# Fitting a helical minibinder to the toxin RelE

A protein surface that mixes nonpolar side chains with charges and exposed backbone poses a double problem: a binder must cover the greasy parts while replacing the hydrogen bonds that polar groups lose when water leaves. The target here, the bacterial addiction module toxin RelE, presents such a surface.

Target sequence: MESTFDNSEKESFKYEYVELENGNIPFIKFLDSLSIIEKAEIIAAIDELLNWLNKNEIPPQNISKHLMNGIFELRVKHFNRITRSFYFYSIGKIIIFTHGFIKKTNKIDRKEIEKAIRYKNIYLKRIHNEN

Starting binder sequence: MSEEEKKAQKEFLEFMRKLIEQLREDLKDVPDDEKEETVERYVNRFVHFVGMFYAENPELFDEEFLKELLPLYLELKSLADEFEDDDDEQ

Co-folded model of the target and the binder:
């Protein structure tokens, strides 16, 4: 157990959500569509992911995996189904969740990845405009 | 750029080089049918570490740093391509 890039003065990783121009927050709408238990399981999984990052470690690939273009997935097994939540790293020691969905098949979710990229670009444009 | 910032860049790059070295050592011991997954795991780790370093130290991603980082990524990607499914190759 070794952290070669740990800077003890740095704050802990946090998470945020993409907010669209109309004020909608897709990840929140996704969480609200799930049962209370499933929502809690996703929140716990996010906290666990942040724990790995704060130790300068990477969780197992079956929990979190890079997909493409800086989009990563967080995979959560629930009692009956699997959810996937997409996120990216952002300046300020933050990961930003774009949206989530229920995994129905084993096929590659190209449309969901394209959506995440669009949402990432919306977030980046918003950050640029706040300057 | 300060000497402390240049040191951080060098330490990160050396850490990433050692990650690739460890992959090459691991590949010596795994069966051929497990090599693709092994490389994928290291690609995942590599990209995660870059993302984490960027989120924490965006100012360190200058042109000279990127010139040193990109070849490491390309080496890793070349290994990934080598062990992908080559059923079409004769």

The binder has 90 residues and meets the target mainly through its second helix. All structures and binding effects described here are computed, not measured. Each mutant is made from the running best, initially the starting design, and compared with it.

## 1. Positions 48, 49 and 56

The substitutions are His48 to Ile, Phe49 to Trp and Glu56 to Ser, all in helix 2. His48 lies against target Ile58, Phe72 and Tyr89, hydrogen bonding to the last. Phe49 covers target Ile58, and Glu56 forms a salt bridge with target Lys93.

The mutant is a poorer predicted binder. It has no reliable bound model, but isoleucine cannot supply histidine's hydrogen bond, nor serine the salt bridge, and either loss could matter.

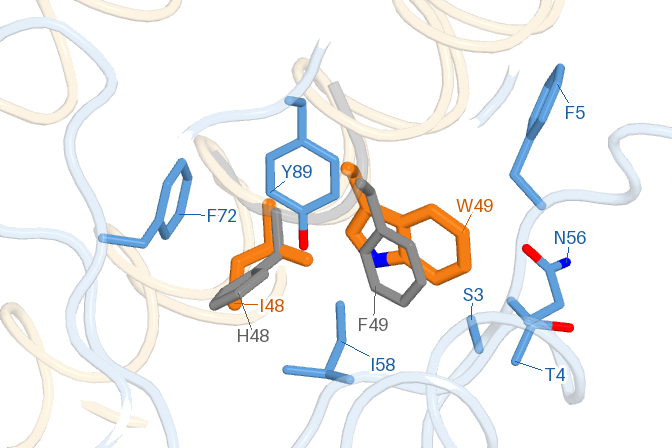
His48 to Ile and Phe49 to Trp, with old side chains gray, new ones orange, and target residues, including Ile58, Phe72 and Tyr89, blue. Only one of the repeated predictions is pictured each time, with dashes for its possible hydrogen bonds; some don't hold up in repeat predictions, and the text doesn't count them.

## 2. Positions 44, 48 and 56

This mutant combines Asn44 to Thr, His48 to Asp and Glu56 to Arg. Asn44 touches target Gln61 and hydrogen bonds to the backbone of Ser64 and His66; the others engage target Tyr89 and Lys93.

The set is predicted to impair binding severely, and its placement is uncertain. Plausibly, aspartate is costly to bury among nonpolar groups, while arginine repels the target's lysine.

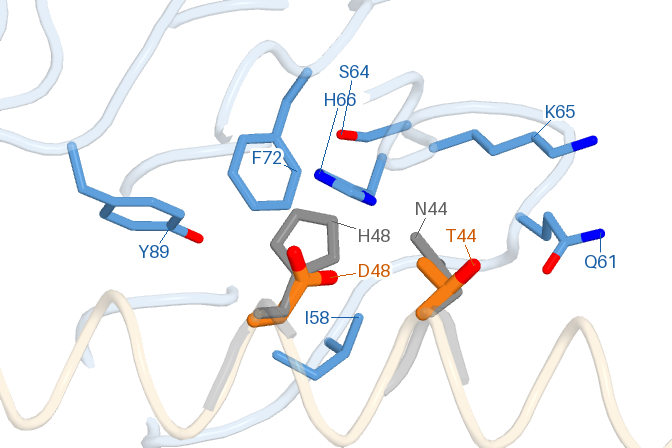
His48 to Asp and Asn44 to Thr, overlaid on the earlier pose beside target Gln61, His66 and Tyr89.

## 3. Positions 12, 15, 49 and 58

Phe12 to Gln and Phe15 to Leu alter helix 1 residues with no lasting target contact. Phe49 to Trp and Pro58 to Leu replace side chains resting on target Ile58 and Ile91, respectively.

Predicted binding is much poorer. No dependable pose emerges; removing the helix 1 rings may loosen the binder's own fold, and tryptophan may crowd the interface.

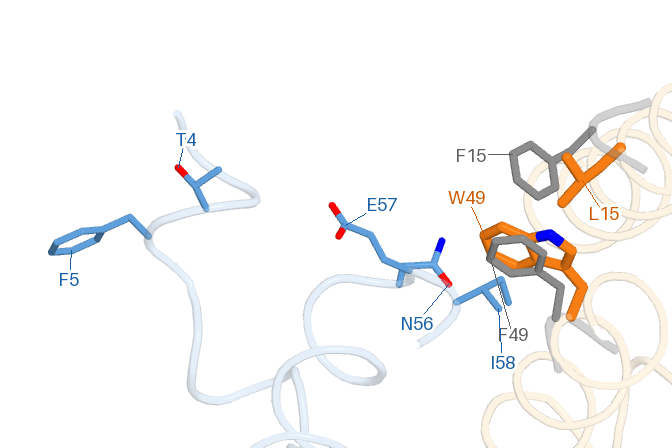
Phe49 to Trp and Phe15 to Leu, with target Asn56, Glu57 and Ile58.

## 4. Positions 12, 45, 56 and 58

Here the substitutions are Phe12 to Val, Arg45 to Gln, Glu56 to Lys and Pro58 to Gln. Phe12 has no regular target partner, Arg45 grazes target Ile58, Glu56 pairs with target Lys93, and Pro58 meets target Ile91.

Together they are predicted to be very harmful. The new contacts cannot be assigned, although a positive charge facing target Lys93 is again a reasonable suspect.

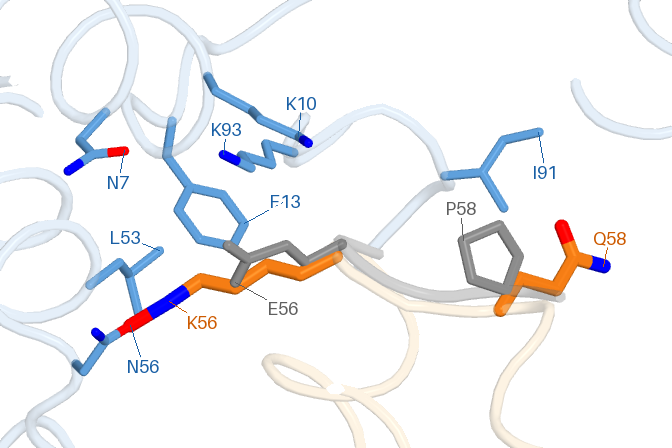
Glu56 to Lys and Pro58 to Gln, with target Phe13, Ile91 and Lys93.

## 5. Positions 10, 41, 47 and 49

Lys10 to Glu accompanies Arg41 to Gln, Val47 to Ala and Phe49 to Leu. Lys10 lacks a steady target contact, and Arg41 brushes target Gln61. Val47 sits against target His66 and Phe72, and Phe49 against target Ile58.

The combination is predicted to improve binding and becomes the running best. Ala47 and Leu49 keep the same partners, though Asn44 loses its hydrogen bond to target Ser64. Smaller nonpolar side chains may let the helix settle more comfortably, but no single substitution can be credited.

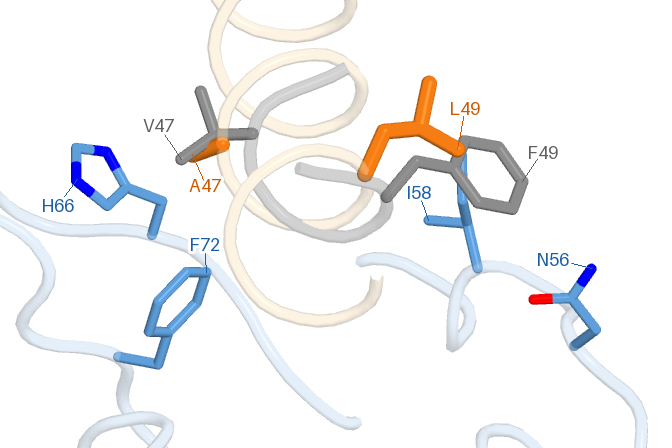
Val47 to Ala and Phe49 to Leu, with target Ile58, His66 and Phe72.

## 6. Positions 41, 52, 56 and 87

The mutant carries Gln41 to Glu, Met52 to Val, Glu56 to Asn and Asp87 to Glu. Met52 spans target Leu53 and Tyr89, Glu56 touches target Lys93, and the other two make little or no contact.

It is a far poorer predicted binder. Val52 reaches only target Tyr89, which binder Ala55 no longer touches, while Asn44 regains its bond to target Ser64. Short, branched valine probably cannot fill the space that methionine occupies.

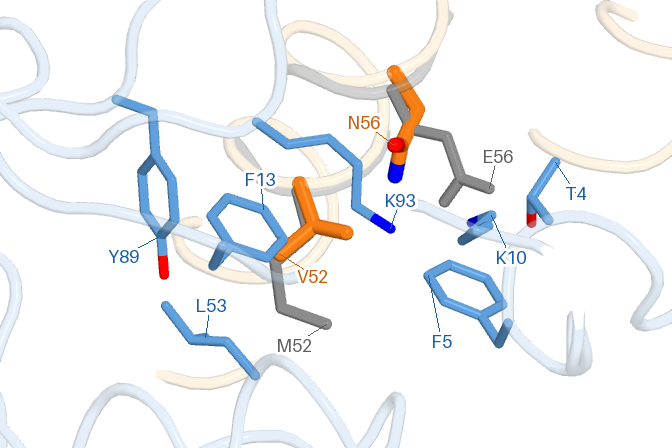
Met52 to Val and Glu56 to Asn, with target Leu53, Tyr89 and Lys93.

## 7. Positions 43, 47 and 48

Val43 to His, Ala47 to Trp and His48 to Phe come together. Val43 skims target His66, and Ala47 meets target His66 and Phe72. His48 now nestles among target Ile58, Pro59 and Phe72, hydrogen bonding to Ser64 and Tyr89.

These substitutions are predicted to impair binding greatly. Trp47 and Phe48 both touch more of the target, but position 48 loses its hydrogen bonds and Ala55 leaves target Tyr89. Broader packing apparently does not repay those losses.

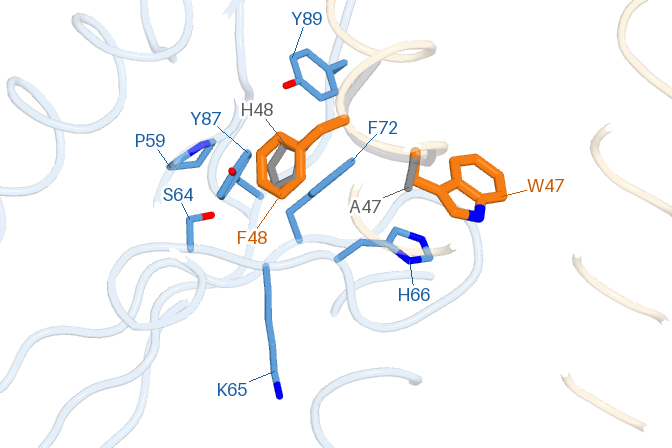
His48 to Phe and Ala47 to Trp, with target Ser64, His66, Phe72 and Tyr89.

## 8. Positions 48, 55, 58 and 90

The substitutions are His48 to Asp, Ala55 to Tyr, Pro58 to Trp and Gln90 to Trp. Ala55 fits against target Phe13 and Tyr89, its backbone hydrogen bonding to that of Gly92 and Lys93. His48 bonds to target Tyr89, while Pro58 and Gln90 touch target Ile91 and Lys107, respectively.

The predicted effect is very harmful, with no trustworthy pose. Aspartate may again be poorly accommodated, and tyrosine could force the paired backbones apart.

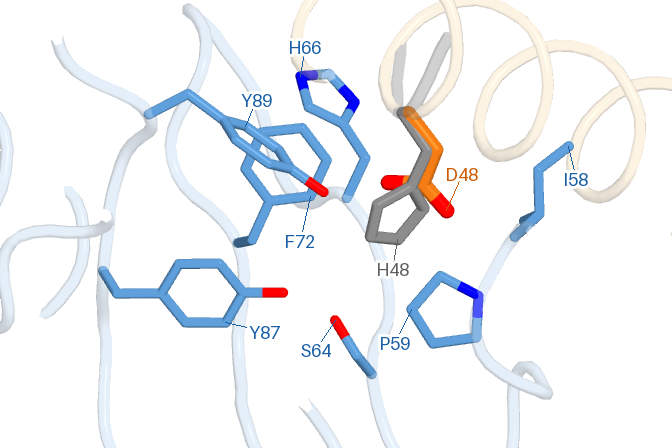
His48 to Asp, overlaid on the earlier pose among target Ile58, Phe72 and Tyr89.

## 9. Positions 40, 41 and 58

This mutant combines Glu40 to Asp, Gln41 to Glu and Pro58 to Gly. Glu40 forms a salt bridge with target Lys65, Gln41 grazes target Gln61, and Pro58, in the loop after helix 2, rests on target Ile91.

A better predicted binder results, and it becomes the running best. The salt bridge is absent from this model and Gly58 only brushes target Ile91, but binder Tyr54 gains contact with target Ser90. A more flexible loop may let the helix end adjust.

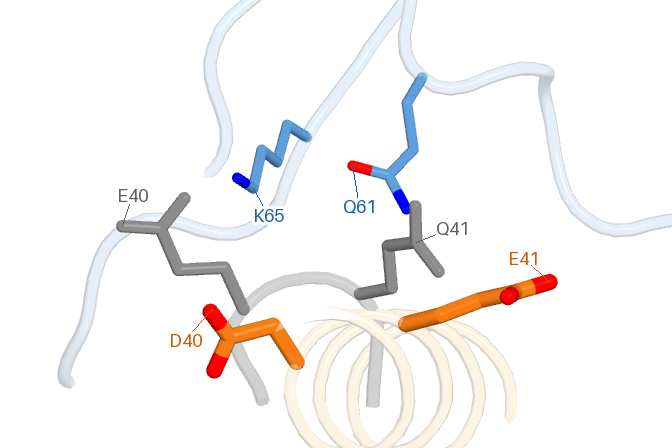
Glu40 to Asp and Gln41 to Glu, with target Gln61 and Lys65.

## 10. Positions 41, 49, 55 and 56

Glu41 to Lys joins Leu49 to Phe, Ala55 to His and Glu56 to Tyr. In order, the old residues meet target Gln61 (lightly), Ile58, the Phe13 and Tyr89 rings, and Lys93.

Binding is predicted to be strongly impaired. The bound arrangement is unresolved, but histidine may be too bulky where alanine lets the backbones approach.

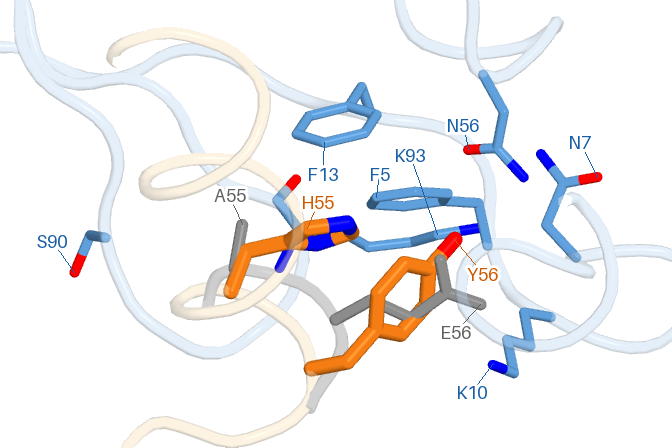
Ala55 to His and Glu56 to Tyr, with target Phe13, Ser90 and Lys93.

## 11. Positions 45, 52, 54 and 55

Helix 2 receives Arg45 to Met, Met52 to Lys, Tyr54 to Leu and Ala55 to His. Arg45 leans on target Ile58, Met52 on target Leu53, Glu57 and Tyr89, and Tyr54 on target Ser90 and Ile91. Ala55 makes the backbone pairing.

This mutant is a much poorer predicted binder and cannot be placed reliably. Bulk at position 55 and a charge in methionine's largely nonpolar site are both plausible causes.

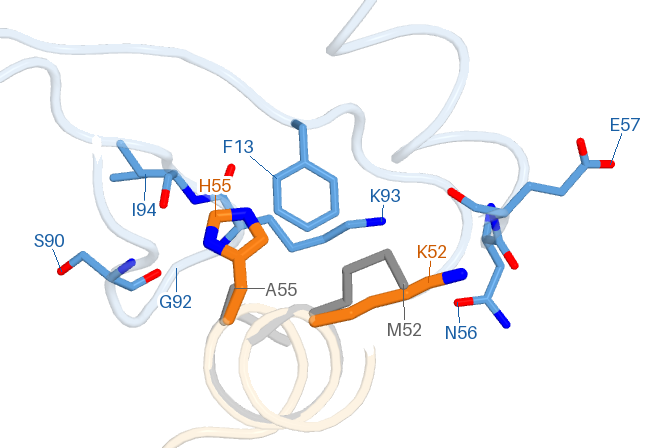
Ala55 to His and Met52 to Lys, overlaid on the earlier pose near target Phe13, Gly92 and Lys93.

## 12. Positions 45, 49, 52 and 55

Arg45 to Tyr and Leu49 to Arg replace neighbors of target Ile58, while Met52 to Phe and Ala55 to Lys replace neighbors of target Tyr89.

The four are predicted to be highly harmful. Without a credible pose the cause stays open, though the result fits a lack of room around Ala55.

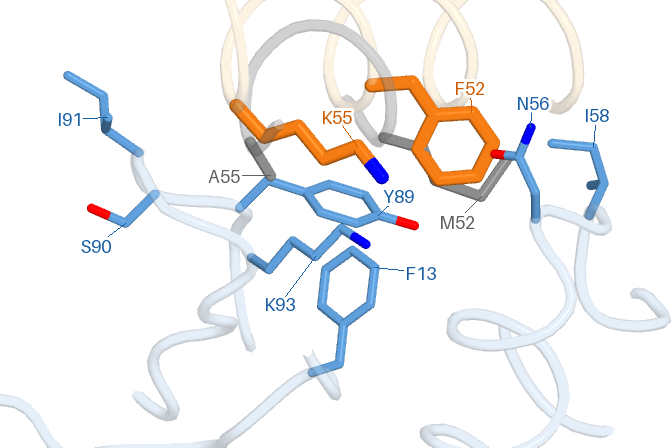
Ala55 to Lys and Met52 to Phe, with target Phe13, Ile58 and Tyr89.

## 13. Positions 4, 45, 47 and 52

The substitutions are Glu4 to Asp, Arg45 to Lys, Ala47 to Ser and Met52 to Glu. Glu4 has no lasting target contact. Arg45 touches target Ile58, Ala47 target His66 and Phe72, and Met52 target Leu53, Glu57 and Tyr89.

They are predicted to impair binding sharply. Most contacts survive, and Ser47 even adds a hydrogen bond to target His66. However, Glu52 sets a carboxylate against target Leu53 and Tyr89, where shedding its water is probably costly.

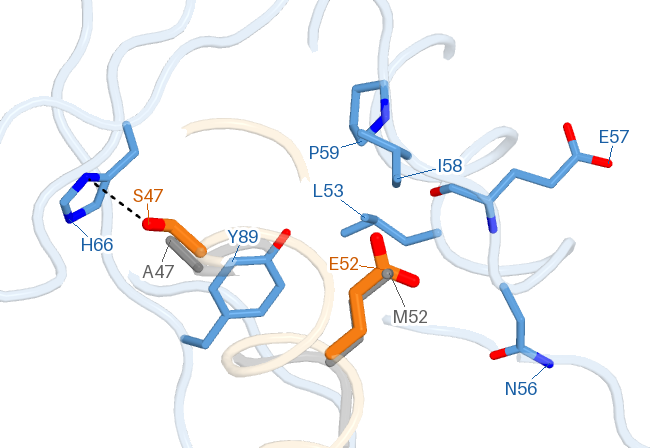
Met52 to Glu and Ala47 to Ser, with target Leu53, His66 and Tyr89.

## 14. Positions 44, 48, 49 and 54

Asn44 to Arg and His48 to Arg replace the hydrogen bond partners of target His66 and Tyr89. Leu49 to Ala and Tyr54 to Lys alter side chains covering target Ile58 and Ile91.

Predicted binding is far poorer, and no pose is convincing. Long, charged arginines probably cannot reproduce the compact polar contacts of asparagine and histidine.

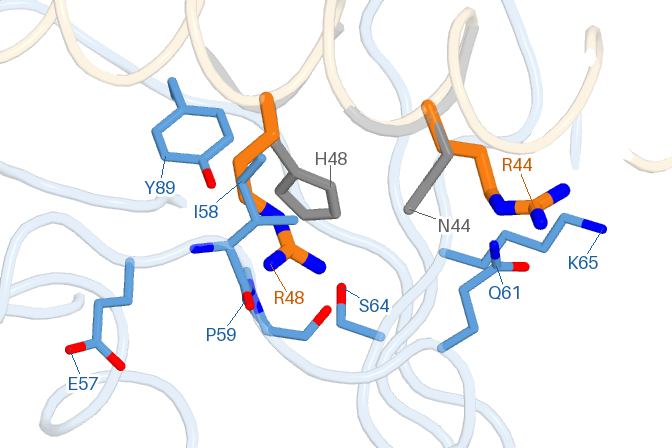
His48 to Arg and Asn44 to Arg, overlaid on the earlier pose near target Gln61, Lys65 and Tyr89.

## 15. Positions 36, 53, 67 and 74

Glu36 to Ala and Phe53 to Lys fall in helix 2, and Lys67 to Ala and Leu74 to Ile in helix 3. None of the old residues contacts the target consistently.

The set is predicted to be helpful and becomes the running best. The new residues make no steady contact either, although binder Met52 now reaches target Asn56. The contacts do not readily explain the gain.

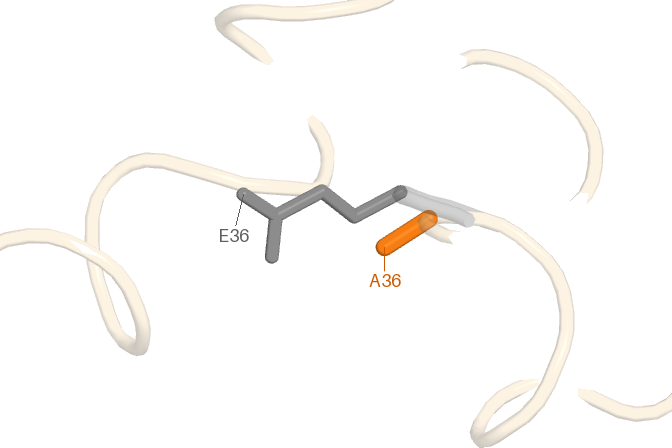
Glu36 to Ala, with no target residue near enough to draw.

## 16. Positions 41, 47 and 56

This mutant carries Glu41 to Ala, Ala47 to Trp and Glu56 to Gln. Glu41 grazes target Gln61, Ala47 meets target His66 and Phe72, and Glu56 forms a salt bridge with target Lys93.

The combination is predicted to be harmless but no real improvement, so the running best stands. Trp47 extends to target Asn69 and Gly70. Gln56 loses the salt bridge but touches target Phe13 and hydrogen bonds to target Asn56. Tolerance of tryptophan here suggests that mutant 7 suffered mainly from its other substitutions, most plausibly His48 to Phe.

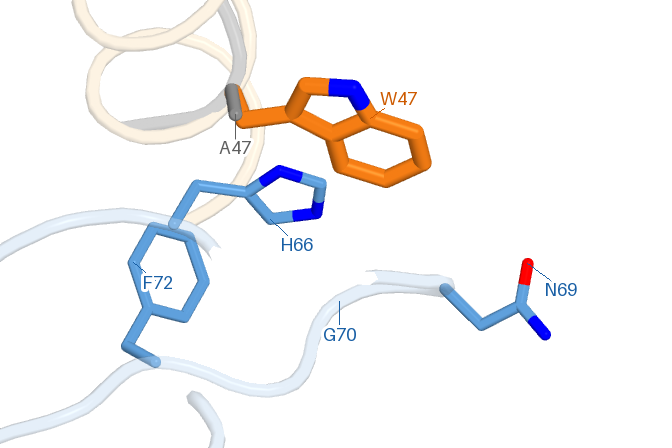
Ala47 to Trp, with target His66, Asn69, Gly70 and Phe72.

## The resulting design

The best design is mutant 15, which also carries the substitutions of mutants 5 and 9. It is a far better predicted binder than the start, and its interface is modelled with confidence.

Final sequence: MSEEEKKAQEEFLEFMRKLIEQLREDLKDVPDDEKAETVDEYVNRFAHLVGMKYAENGELFDEEFLAELLPLYIELKSLADEFEDDDDEQ

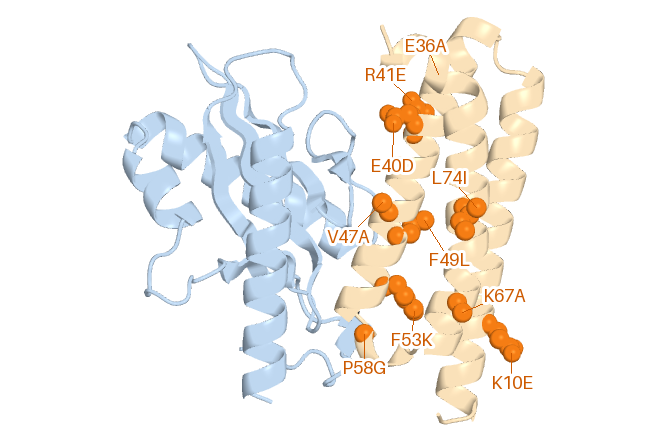
The whole final complex, with the target pale blue, the binder pale orange, and side chains that differ from the start as orange spheres.

## What the predictions favor

Helix 2 carries the interface, apparently anchored by His48, Met52 and Ala55. Every mutant altering one of them is a poorer predicted binder, although none alters it alone. The predictions favor a hydrogen-bonding ring at 48 for target Tyr89, a long, flexible nonpolar chain at 52 for target Leu53, and a very small residue at 55, where the backbone pairs with target Gly92 and Lys93.

Around these, the favored design uses Asn44 to bond to the backbone of target His66, Arg45 and Leu49 to cover target Ile58, and Tyr54 to cover target Ser90 and Ile91. Position 47 accepts alanine or tryptophan. Asp40 and Glu56 pair with target Lys65 and Lys93 in the final model, but neither salt bridge appears essential. The predictions argue against replacing His48, shortening or charging position 52, enlarging position 55, or placing a positive charge at 56.